Mutating a minibinder against a putative ADA regulatory protein

The target is a putative ADA regulatory protein from Lactobacillales, possibly a single domain of it.

Target sequence: MSNHVWVTEIDYVLNQHYAENITLDELAARVHGSKSHLRHVYKAQTGITPQQKLVTIRLSHAEHQLTNSSHSVAQIGRAVGIPNTAYFIKLFKKHYGVSPLQYRLAN

Starting minibinder sequence: MATIEEIRRMSPEERRRLDRELARRAAPAFERAADALDRGDTGPILRLSPEELAILIDVLAQYLVSDPDAPNAPRYRRLLERLMASE

The predicted pose of the binder on its target:
């Protein structure tokens, strides 16, 4: 299987199942590969790990909900697959430079 | 209110001041809900609109992340749990 097919398959799975509890083991099983090989190939091709990509997808959906809904930060975190609210706030701030609350209030 | 670009230009100290001001504005609702819960009364929480409930949760969660060891943190964690259960 070519490296482009692997990256495309991984991206498809991550985008379709981002809100679920996806482990690297589960992702490797879905594409019929080993964890080490999957992580290496994906990072070589894209520059980031599959886990980093998953976080990016989850936070992008959270950003959208912050501007397009009245759901609480806690509800949004749960909805995008990051149910620990304190951890969600820290990840969002690391990624966007401001807290989810600050983001919502500015928009 | 401040735009996202204005907030990003703020120092960490200025951003903390903004968060404290938002908490101060929400404090009467915090205190009413917490006082009622201390009495075992969930009525004030159940009467919140979905929008009010979301705002309280947002401000309270941010406060606890910013100051996890505050003297009121255990009380506010219990309040947060009850607010989230009402969602």
């Amino acid at each position: 299987m070519s490296n482009h097919v692997w990256v495309t398959e991984i991206d498809y799975v991550l985008n379709q199942h981002y809100a679920e509890n996806i482990t690297l083991d589960e992702l490797a099983a879905r594409v019929h590969g080993s964890k080490s090989h999957l992580r290496h190939v994906y990072k070589a091709q894209t520059g980031i790990t599959p886990q980093q990509k998953l976080v990016t997808i989850r936070l992008s959906h959270a950003e959208h909900q912050l501007t397009n809904s009245s759901h609480s930060v806690a509800q949004i975190g749960r909805a995008v697959g990051i149910p620990n609210t304190a951890y969600f706030i820290k990840l969002f701030k690391k990624h966007y430079g401001v807290s989810p609350l600050q983001y919502r209030l500015a928009n | 209110m401040a735009t996202i670009e204005e907030i990003r230009r703020m120092s960490p100290e200025e951003r903390r001041r903004l968060d404290r001001e938002l908490a101060r504005r929400a404090a009467p609702a915090f205190e009413r809900a917490a006082d009622a819960l201390d009495r075992g009364d969930t009525g004030p929480i159940l009467r919140l609109s979905p929008e009010e409930l979301a705002i309280l949760i947002d401000v309270l969660a941010q406060y606890l992340v910013s100051d996890p060891d505050a003297p009121n943190a255990p009380r506010y964690r219990r309040l947060l749990e009850r607010l989230m259960a009402s969602e």

All structures and binding outcomes here are a model's predictions, and none was measured in an experiment.

Trial 1. With the starting design as the reference, p.Asp58Trp + p.Val65Phe was predicted to weaken binding greatly, and the binder could no longer be placed reliably. Both positions lie in binder helix 4. Asp58 had rested against target Ser72 and Val73, hydrogen-bonded to the Val73 backbone and formed a salt bridge with Arg104, while Val65 had touched target Ala86 and Ile89. Tryptophan lacks the charge for that salt bridge, and either aromatic ring might have crowded its site. Their separate effects were unknown, and the pair was discarded.

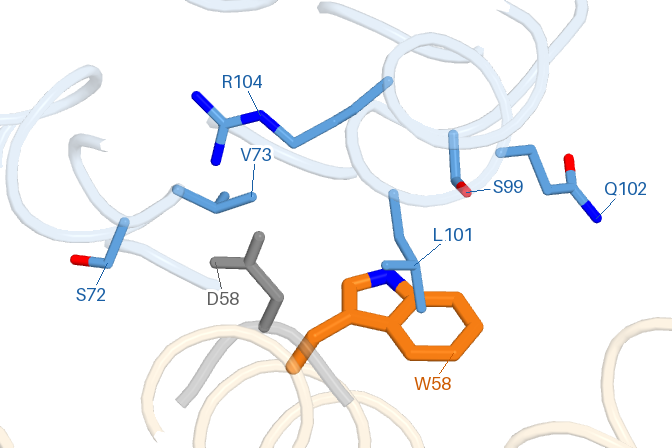
The p.Asp58Trp site near target Ser72, Val73 and Arg104, with the variant overlaid on the earlier pose, the old side chain in gray, the new one in orange and target residues in blue. Dashes in these pictures mark polar contacts in a single prediction; the discussion ignores those that don't recur across predictions.

Trial 2. The modelled interface deteriorated sharply with p.Ile4Gln + p.Asp58Leu, leaving no dependable pose. Ile4, in binder helix 1, had nestled against target Val98, Tyr103 and Ala106, a largely hydrophobic surface. The mutations put a polar amide there and a hydrocarbon in place of the carboxylate that had paired with target Arg104. Either mismatch could explain the result, and the reference stayed as it was.

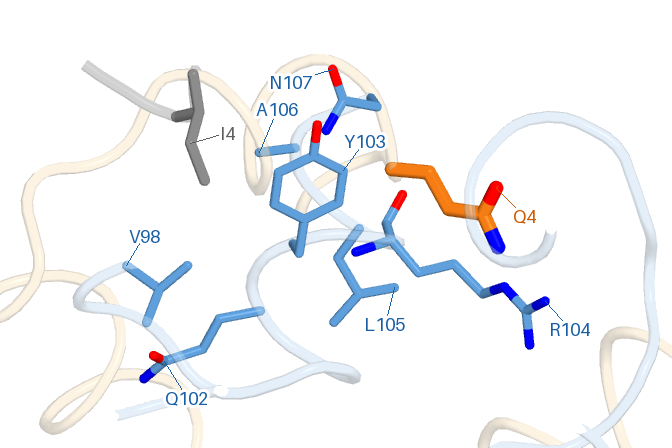
The p.Ile4Gln site near target Val98, Tyr103 and Ala106, with the variant superimposed on the earlier pose.

Trial 3. On its own, p.Ile4Ala was predicted to be severely damaging, and the model found no convincing arrangement of the complex. Alanine is nonpolar, but its methyl group offers much less surface to target Val98, Tyr103 and Ala106 than isoleucine does. This suggested that the position needed bulk as well as hydrophobicity. Ile4 was retained.

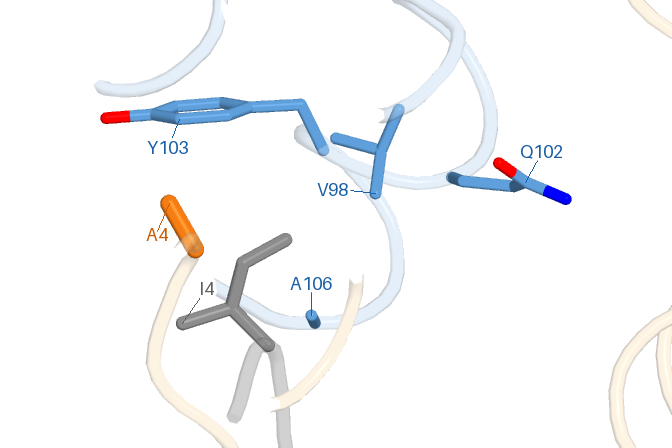
The p.Ile4Ala site beside target Val98, Tyr103 and Ala106, with the variant fitted onto the earlier pose.

Trial 4. For p.Ile4Tyr the predicted effect was negative, though milder than with alanine. The binder's tyrosine stayed against target Val98 and Tyr103 and gained a hydrogen bond to the Tyr96 backbone, but the contact with Ala106 disappeared. A flat ring probably fitted this surface less well than branched isoleucine, and the new bond did not appear to compensate. The mutation was not kept.

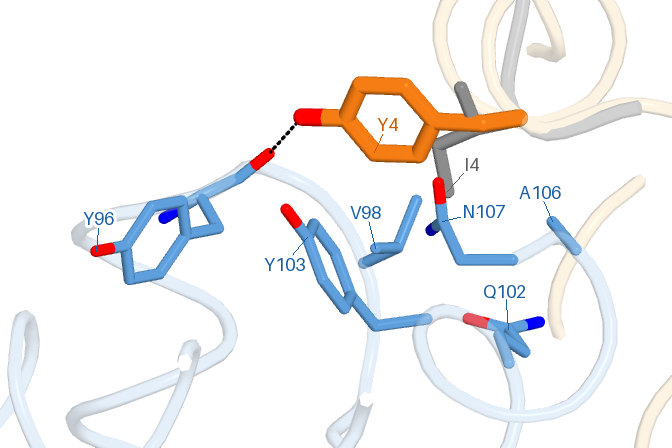
The p.Ile4Tyr site with target Tyr96, Val98, Tyr103 and Ala106.

Trial 5. p.Glu87Ala was predicted to weaken binding drastically, leaving the binder's position uncertain. Glu87, in the loop at the binder's C terminus, had hydrogen-bonded to target Ser72, leaned on Gln75 and made a salt bridge with Arg78. An alanine side chain can form neither polar interaction. Although chain ends are often dispensable, this one seemed to act as an anchor, and the reference kept its glutamate.

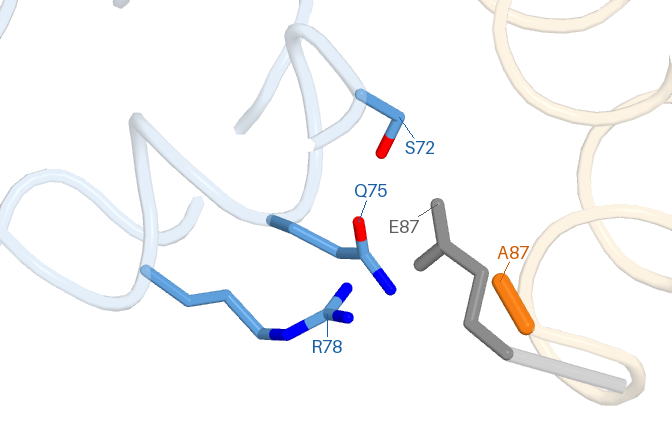
The p.Glu87Ala site with target Ser72, Gln75 and Arg78.

Trial 6. The pair p.Asp19Glu + p.Met84Leu had a strongly negative predicted effect and gave no trustworthy complex. Asp19, in binder helix 2, had hydrogen-bonded to target Gln102, and Met84, in helix 5, had lain against target Ala74. Both mutations preserved chemical class but altered shape. The longer glutamate may have misplaced its carboxylate, or leucine may have fitted poorly where flexible methionine had sat. The trial could not distinguish these possibilities, and both mutations were dropped.

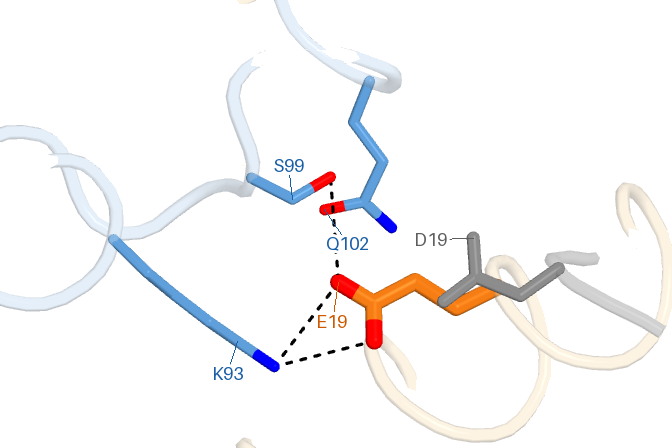
The p.Asp19Glu site with target Lys93, Ser99 and Gln102.

Trial 7. With p.Ala2Pro, the modelled interface improved greatly. Position 2 lies in the binder's N-terminal loop and only grazed target Ala106, both before and after the mutation. Elsewhere, binder Leu22 gained a contact with target Leu101, while binder Ile4 lost its contact with target Val98. These shifts did not readily explain so large a gain. Proline restricts backbone motion, so it may have steadied the approach to helix 1. This variant became the reference.

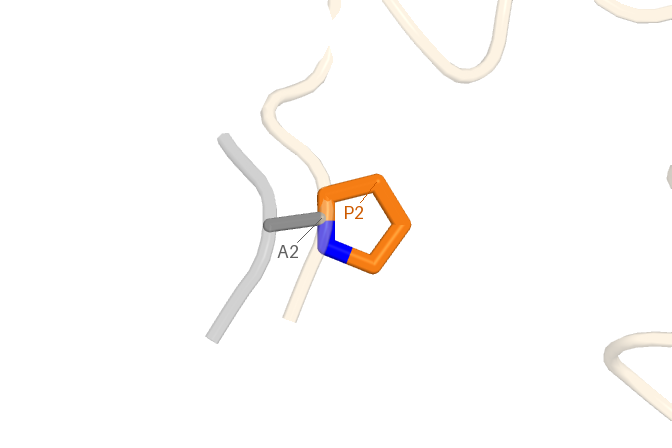
The p.Ala2Pro site, with no target residue near enough to be drawn.

Trial 8. Added to the Pro2 reference, p.Ile4Asn + p.Glu87Thr was predicted to be highly damaging, and no reliable binding mode emerged. Asparagine put a short polar group where binder Ile4 had met target Tyr103 and Ala106. Threonine removed the side-chain charge that had paired with target Arg78. Both positions had already been sensitive to single mutations, so either could have been responsible. Neither change was carried forward.

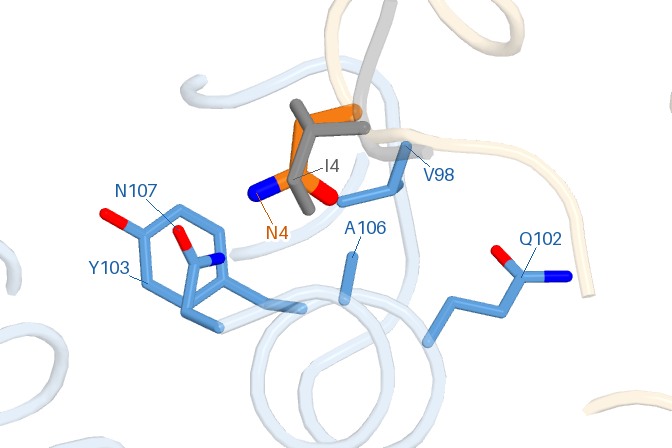
The p.Ile4Asn site with target Val98, Tyr103 and Ala106.

Trial 9. The modelled interface deteriorated with p.Ala54His + p.Val59Ile, both in binder helix 4. His54 preserved alanine's contact with target Ser72 and added hydrogen bonds to Gln75 and the Ser70 backbone. Ile59, however, only brushed target Leu101, against which valine had sat closely. Binder Asp58 picked up a contact with Leu101, and binder Leu22 lost one. Disturbed packing around Leu101 may have outweighed the new hydrogen bonds, although the cost could not be assigned to either mutation. The reference was unchanged.

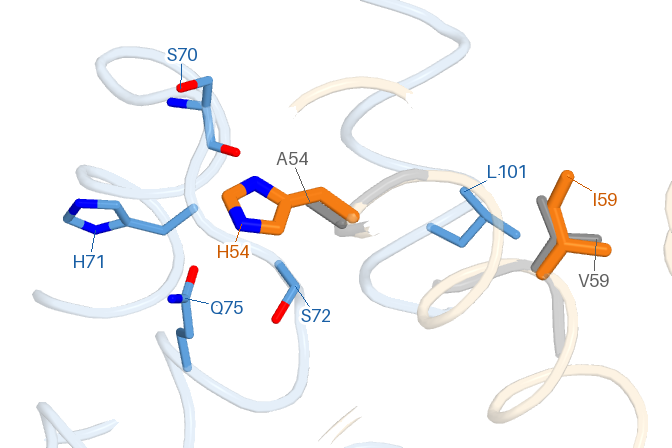
The p.Ala54His + p.Val59Ile sites with target Ser70, Ser72, Gln75 and Leu101.

Trial 10. Combining p.Arg8Asn + p.Val59Ile was predicted to weaken binding substantially. Arg8 had reached from binder helix 1 to hydrogen-bond with the backbone of target Tyr96, whereas the shorter asparagine made no lasting contact. Ile59 again only skimmed target Leu101, and binder Asp58 again came to touch that residue. Binder Leu22 lost its contacts with target Leu101 and Leu105, and binder Gln62 no longer rested on Leu101. The missing hydrogen bond and the looser packing may both have contributed, and the variant was set aside.

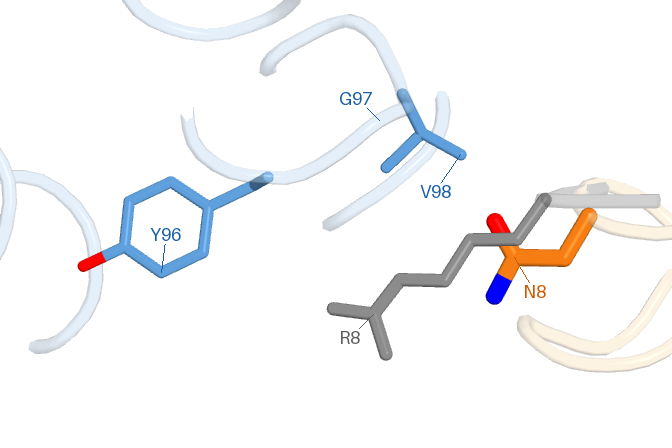
The p.Arg8Asn site with target Tyr96, Gly97 and Val98.

Trial 11. The predicted effect of p.Glu87Lys was strongly negative, with no credible placement of the binder. Lysine put a positive charge where glutamate had paired with target Arg78, and it could not accept a hydrogen bond from Ser72. Repulsion was plausible, but the earlier alanine result suggested that losing the acidic side chain was enough. Glu87 stayed.

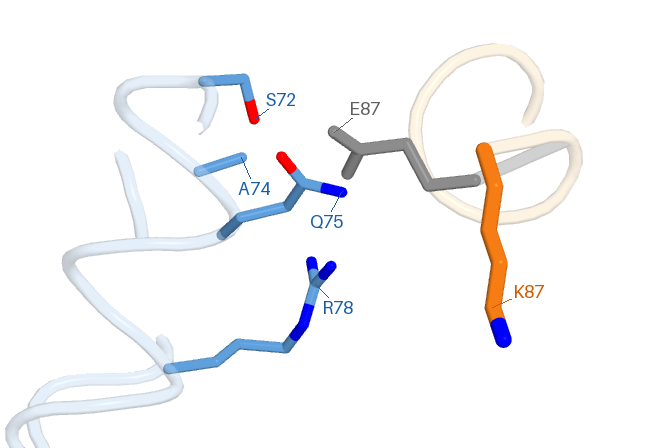
The p.Glu87Lys site with target Ser72, Gln75 and Arg78.

Trial 12. p.Leu22Ile + p.Met84Ile was predicted to strengthen binding. In binder helix 2, Ile22 kept leucine's contact with target Leu105 but gave up the one with Leu101. In helix 5, Ile84 lay against target Ala74, as methionine had. Since neither position gained a partner, the contacts did not account for the improvement. The more rigid, beta-branched isoleucines may have fitted more snugly, but neither was tested alone. Both joined Pro2 in the new reference.

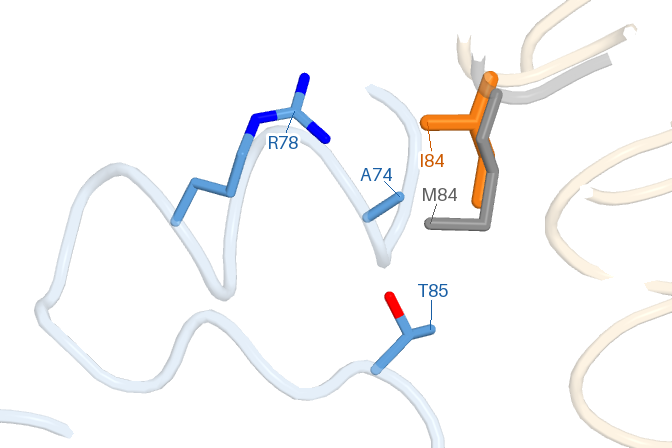
The p.Met84Ile site with target Ala74, Arg78 and Thr85.

Trial 13. Against this reference, p.Ile57Val + p.Asp58Thr caused a steep deterioration of the modelled interface, and the pose became unreliable. These neighbors in binder helix 4 had both touched target Ser72. Valine shortened one side chain, while threonine removed the charge that Asp58 had offered to target Arg104 and may have upset its hydrogen bond to the Val73 backbone. Loss of the aspartate seemed the likelier cause, though this pair could not establish it. Both mutations were discarded.

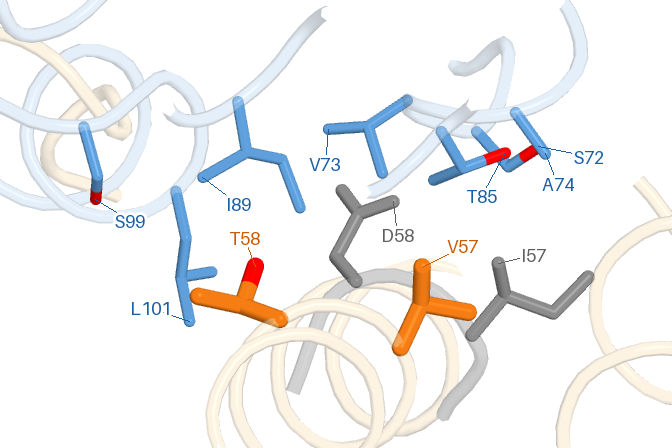
The p.Ile57Val + p.Asp58Thr sites near target Ser72, Val73 and Ala74, with the variant overlaid on the earlier pose.

Trial 14. p.Glu87Asp was predicted to be damaging, though less so than alanine or lysine had been at this position. The binder's aspartate kept the hydrogen bond to target Ser72, the contact with Gln75 and the salt bridge with Arg78. It also added hydrogen bonds to Gln75 through its side chain and backbone, so the contacts alone did not explain the decline. Keeping the negative charge probably preserved the pose, while the shorter side chain may have reached its partners with some strain. Glutamate was retained.

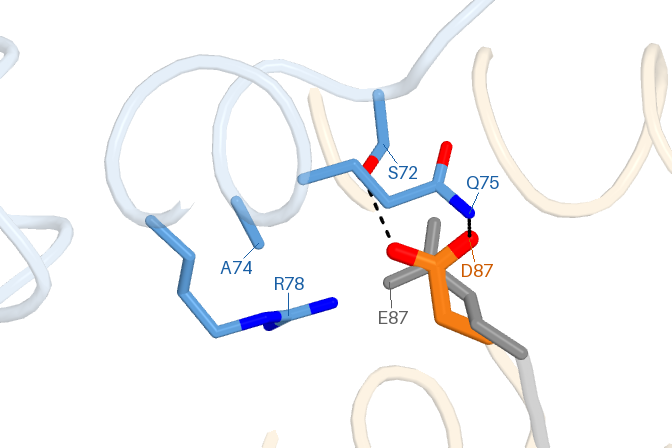
The p.Glu87Asp site with target Ser72, Gln75 and Arg78.

Trial 15. The mutation p.Arg24Ala was predicted to be tolerated, leaving the modelled interface about the same. Neither arginine nor alanine at this position in binder helix 2 made a persistent contact with the target. Alanine also suits a helix, which may explain why so large a change in size and charge mattered so little. With no clear gain, the reference kept Arg24.

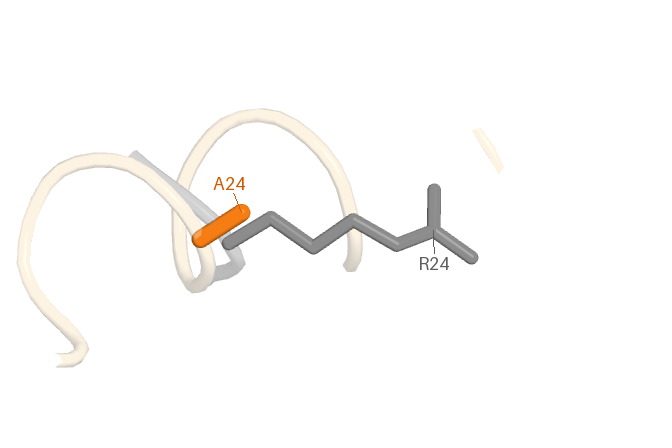
The p.Arg24Ala site, with no target residue within drawing range.

Trial 16. By itself, p.Asp58Thr was predicted to weaken binding severely, and the model could not settle on a pose. This showed that the threonine was sufficient for an outcome like that of trial 13, leaving the effect of p.Ile57Val unknown. Threonine can form hydrogen bonds, but it is neutral and less favorable in a helix. It probably could not replace a carboxylate that engaged both target Arg104 and the Val73 backbone. Asp58 remained.

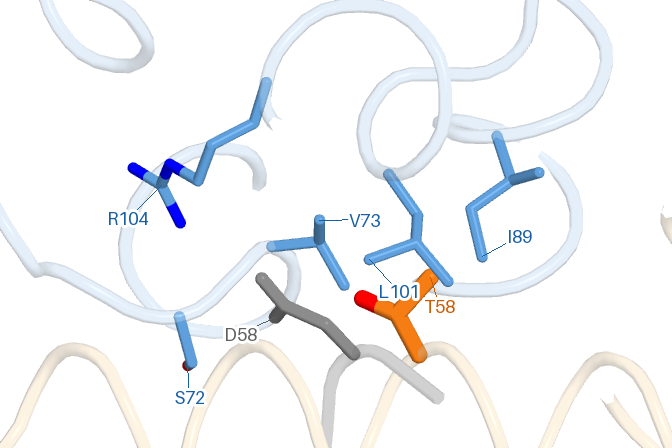
The p.Asp58Thr site near target Ser72, Val73 and Arg104, with the variant superimposed on the earlier pose.

Trial 17. For p.Pro12Asp + p.Asp58Thr, the predicted effect was heavily negative, again without a dependable complex. Pro12, in binder helix 2, had made no sustained contact with the target, whereas Asp58 had supplied the salt bridge to target Arg104. Because p.Asp58Thr alone had given a similar result, the trial revealed little about position 12, except that an aspartate there did not rescue predicted binding. The pair was not adopted.

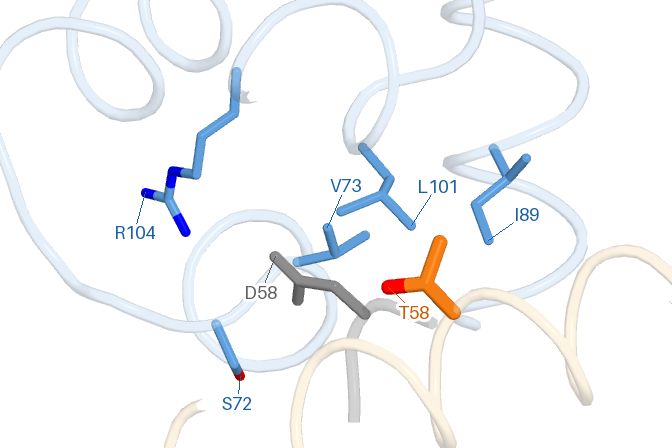
The p.Asp58Thr site with target Ser72, Val73 and Arg104.

The best design overall came from trial 12 and carried p.Ala2Pro + p.Leu22Ile + p.Met84Ile. It was predicted to bind far better than the starting design, and its interface was modelled with confidence.

Final minibinder sequence: MPTIEEIRRMSPEERRRLDREIARRAAPAFERAADALDRGDTGPILRLSPEELAILIDVLAQYLVSDPDAPNAPRYRRLLERLIASE

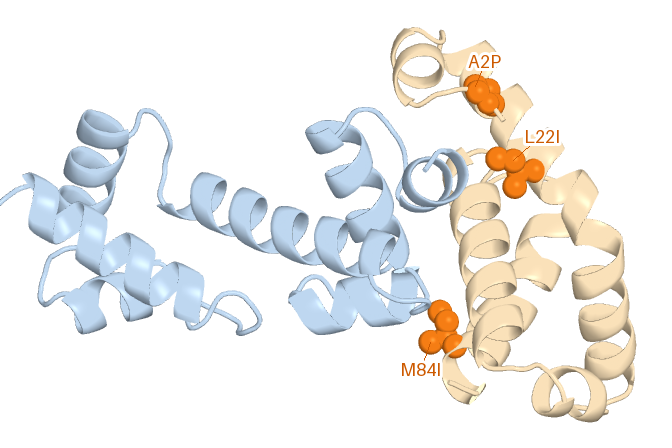
The whole final complex, with the target in pale blue, the binder in pale orange and the side chains that differ from the start as orange spheres.

For this target, the predictions favored two acidic anchors and a well-fitted hydrophobic side chain. Binder Asp58 engaged target Arg104 and the Val73 backbone, and binder Glu87 engaged target Arg78 and Ser72, with glutamate preferred over aspartate. At binder position 4, isoleucine suited target Val98, Tyr103 and Ala106 better than a smaller or an aromatic side chain did.

Around these, the preferred design placed the aliphatic binder residues Ile22, Val59, Val65 and Ile84 against target Leu105, Leu101, Ile89 and Ala74, respectively. It also kept hydrogen bonds from binder Arg8 and Arg15 to the backbone of target Tyr96 and Gly97, from Asp19 to target Gln102, and from Gln62 to target Ser99. None of these binder positions was tested alone, so their individual importance remained uncertain. Proline was strongly favored at binder position 2 despite making almost no contact.

The predictions argued against neutralizing either acidic anchor, reversing the charge at position 87 or shrinking Ile4, and more tentatively against enlarging Val59. They also gave no reason to pursue extra hydrogen bonds for their own sake, since the variants that added them at positions 4, 54 and 87 were all predicted to bind less well than their references.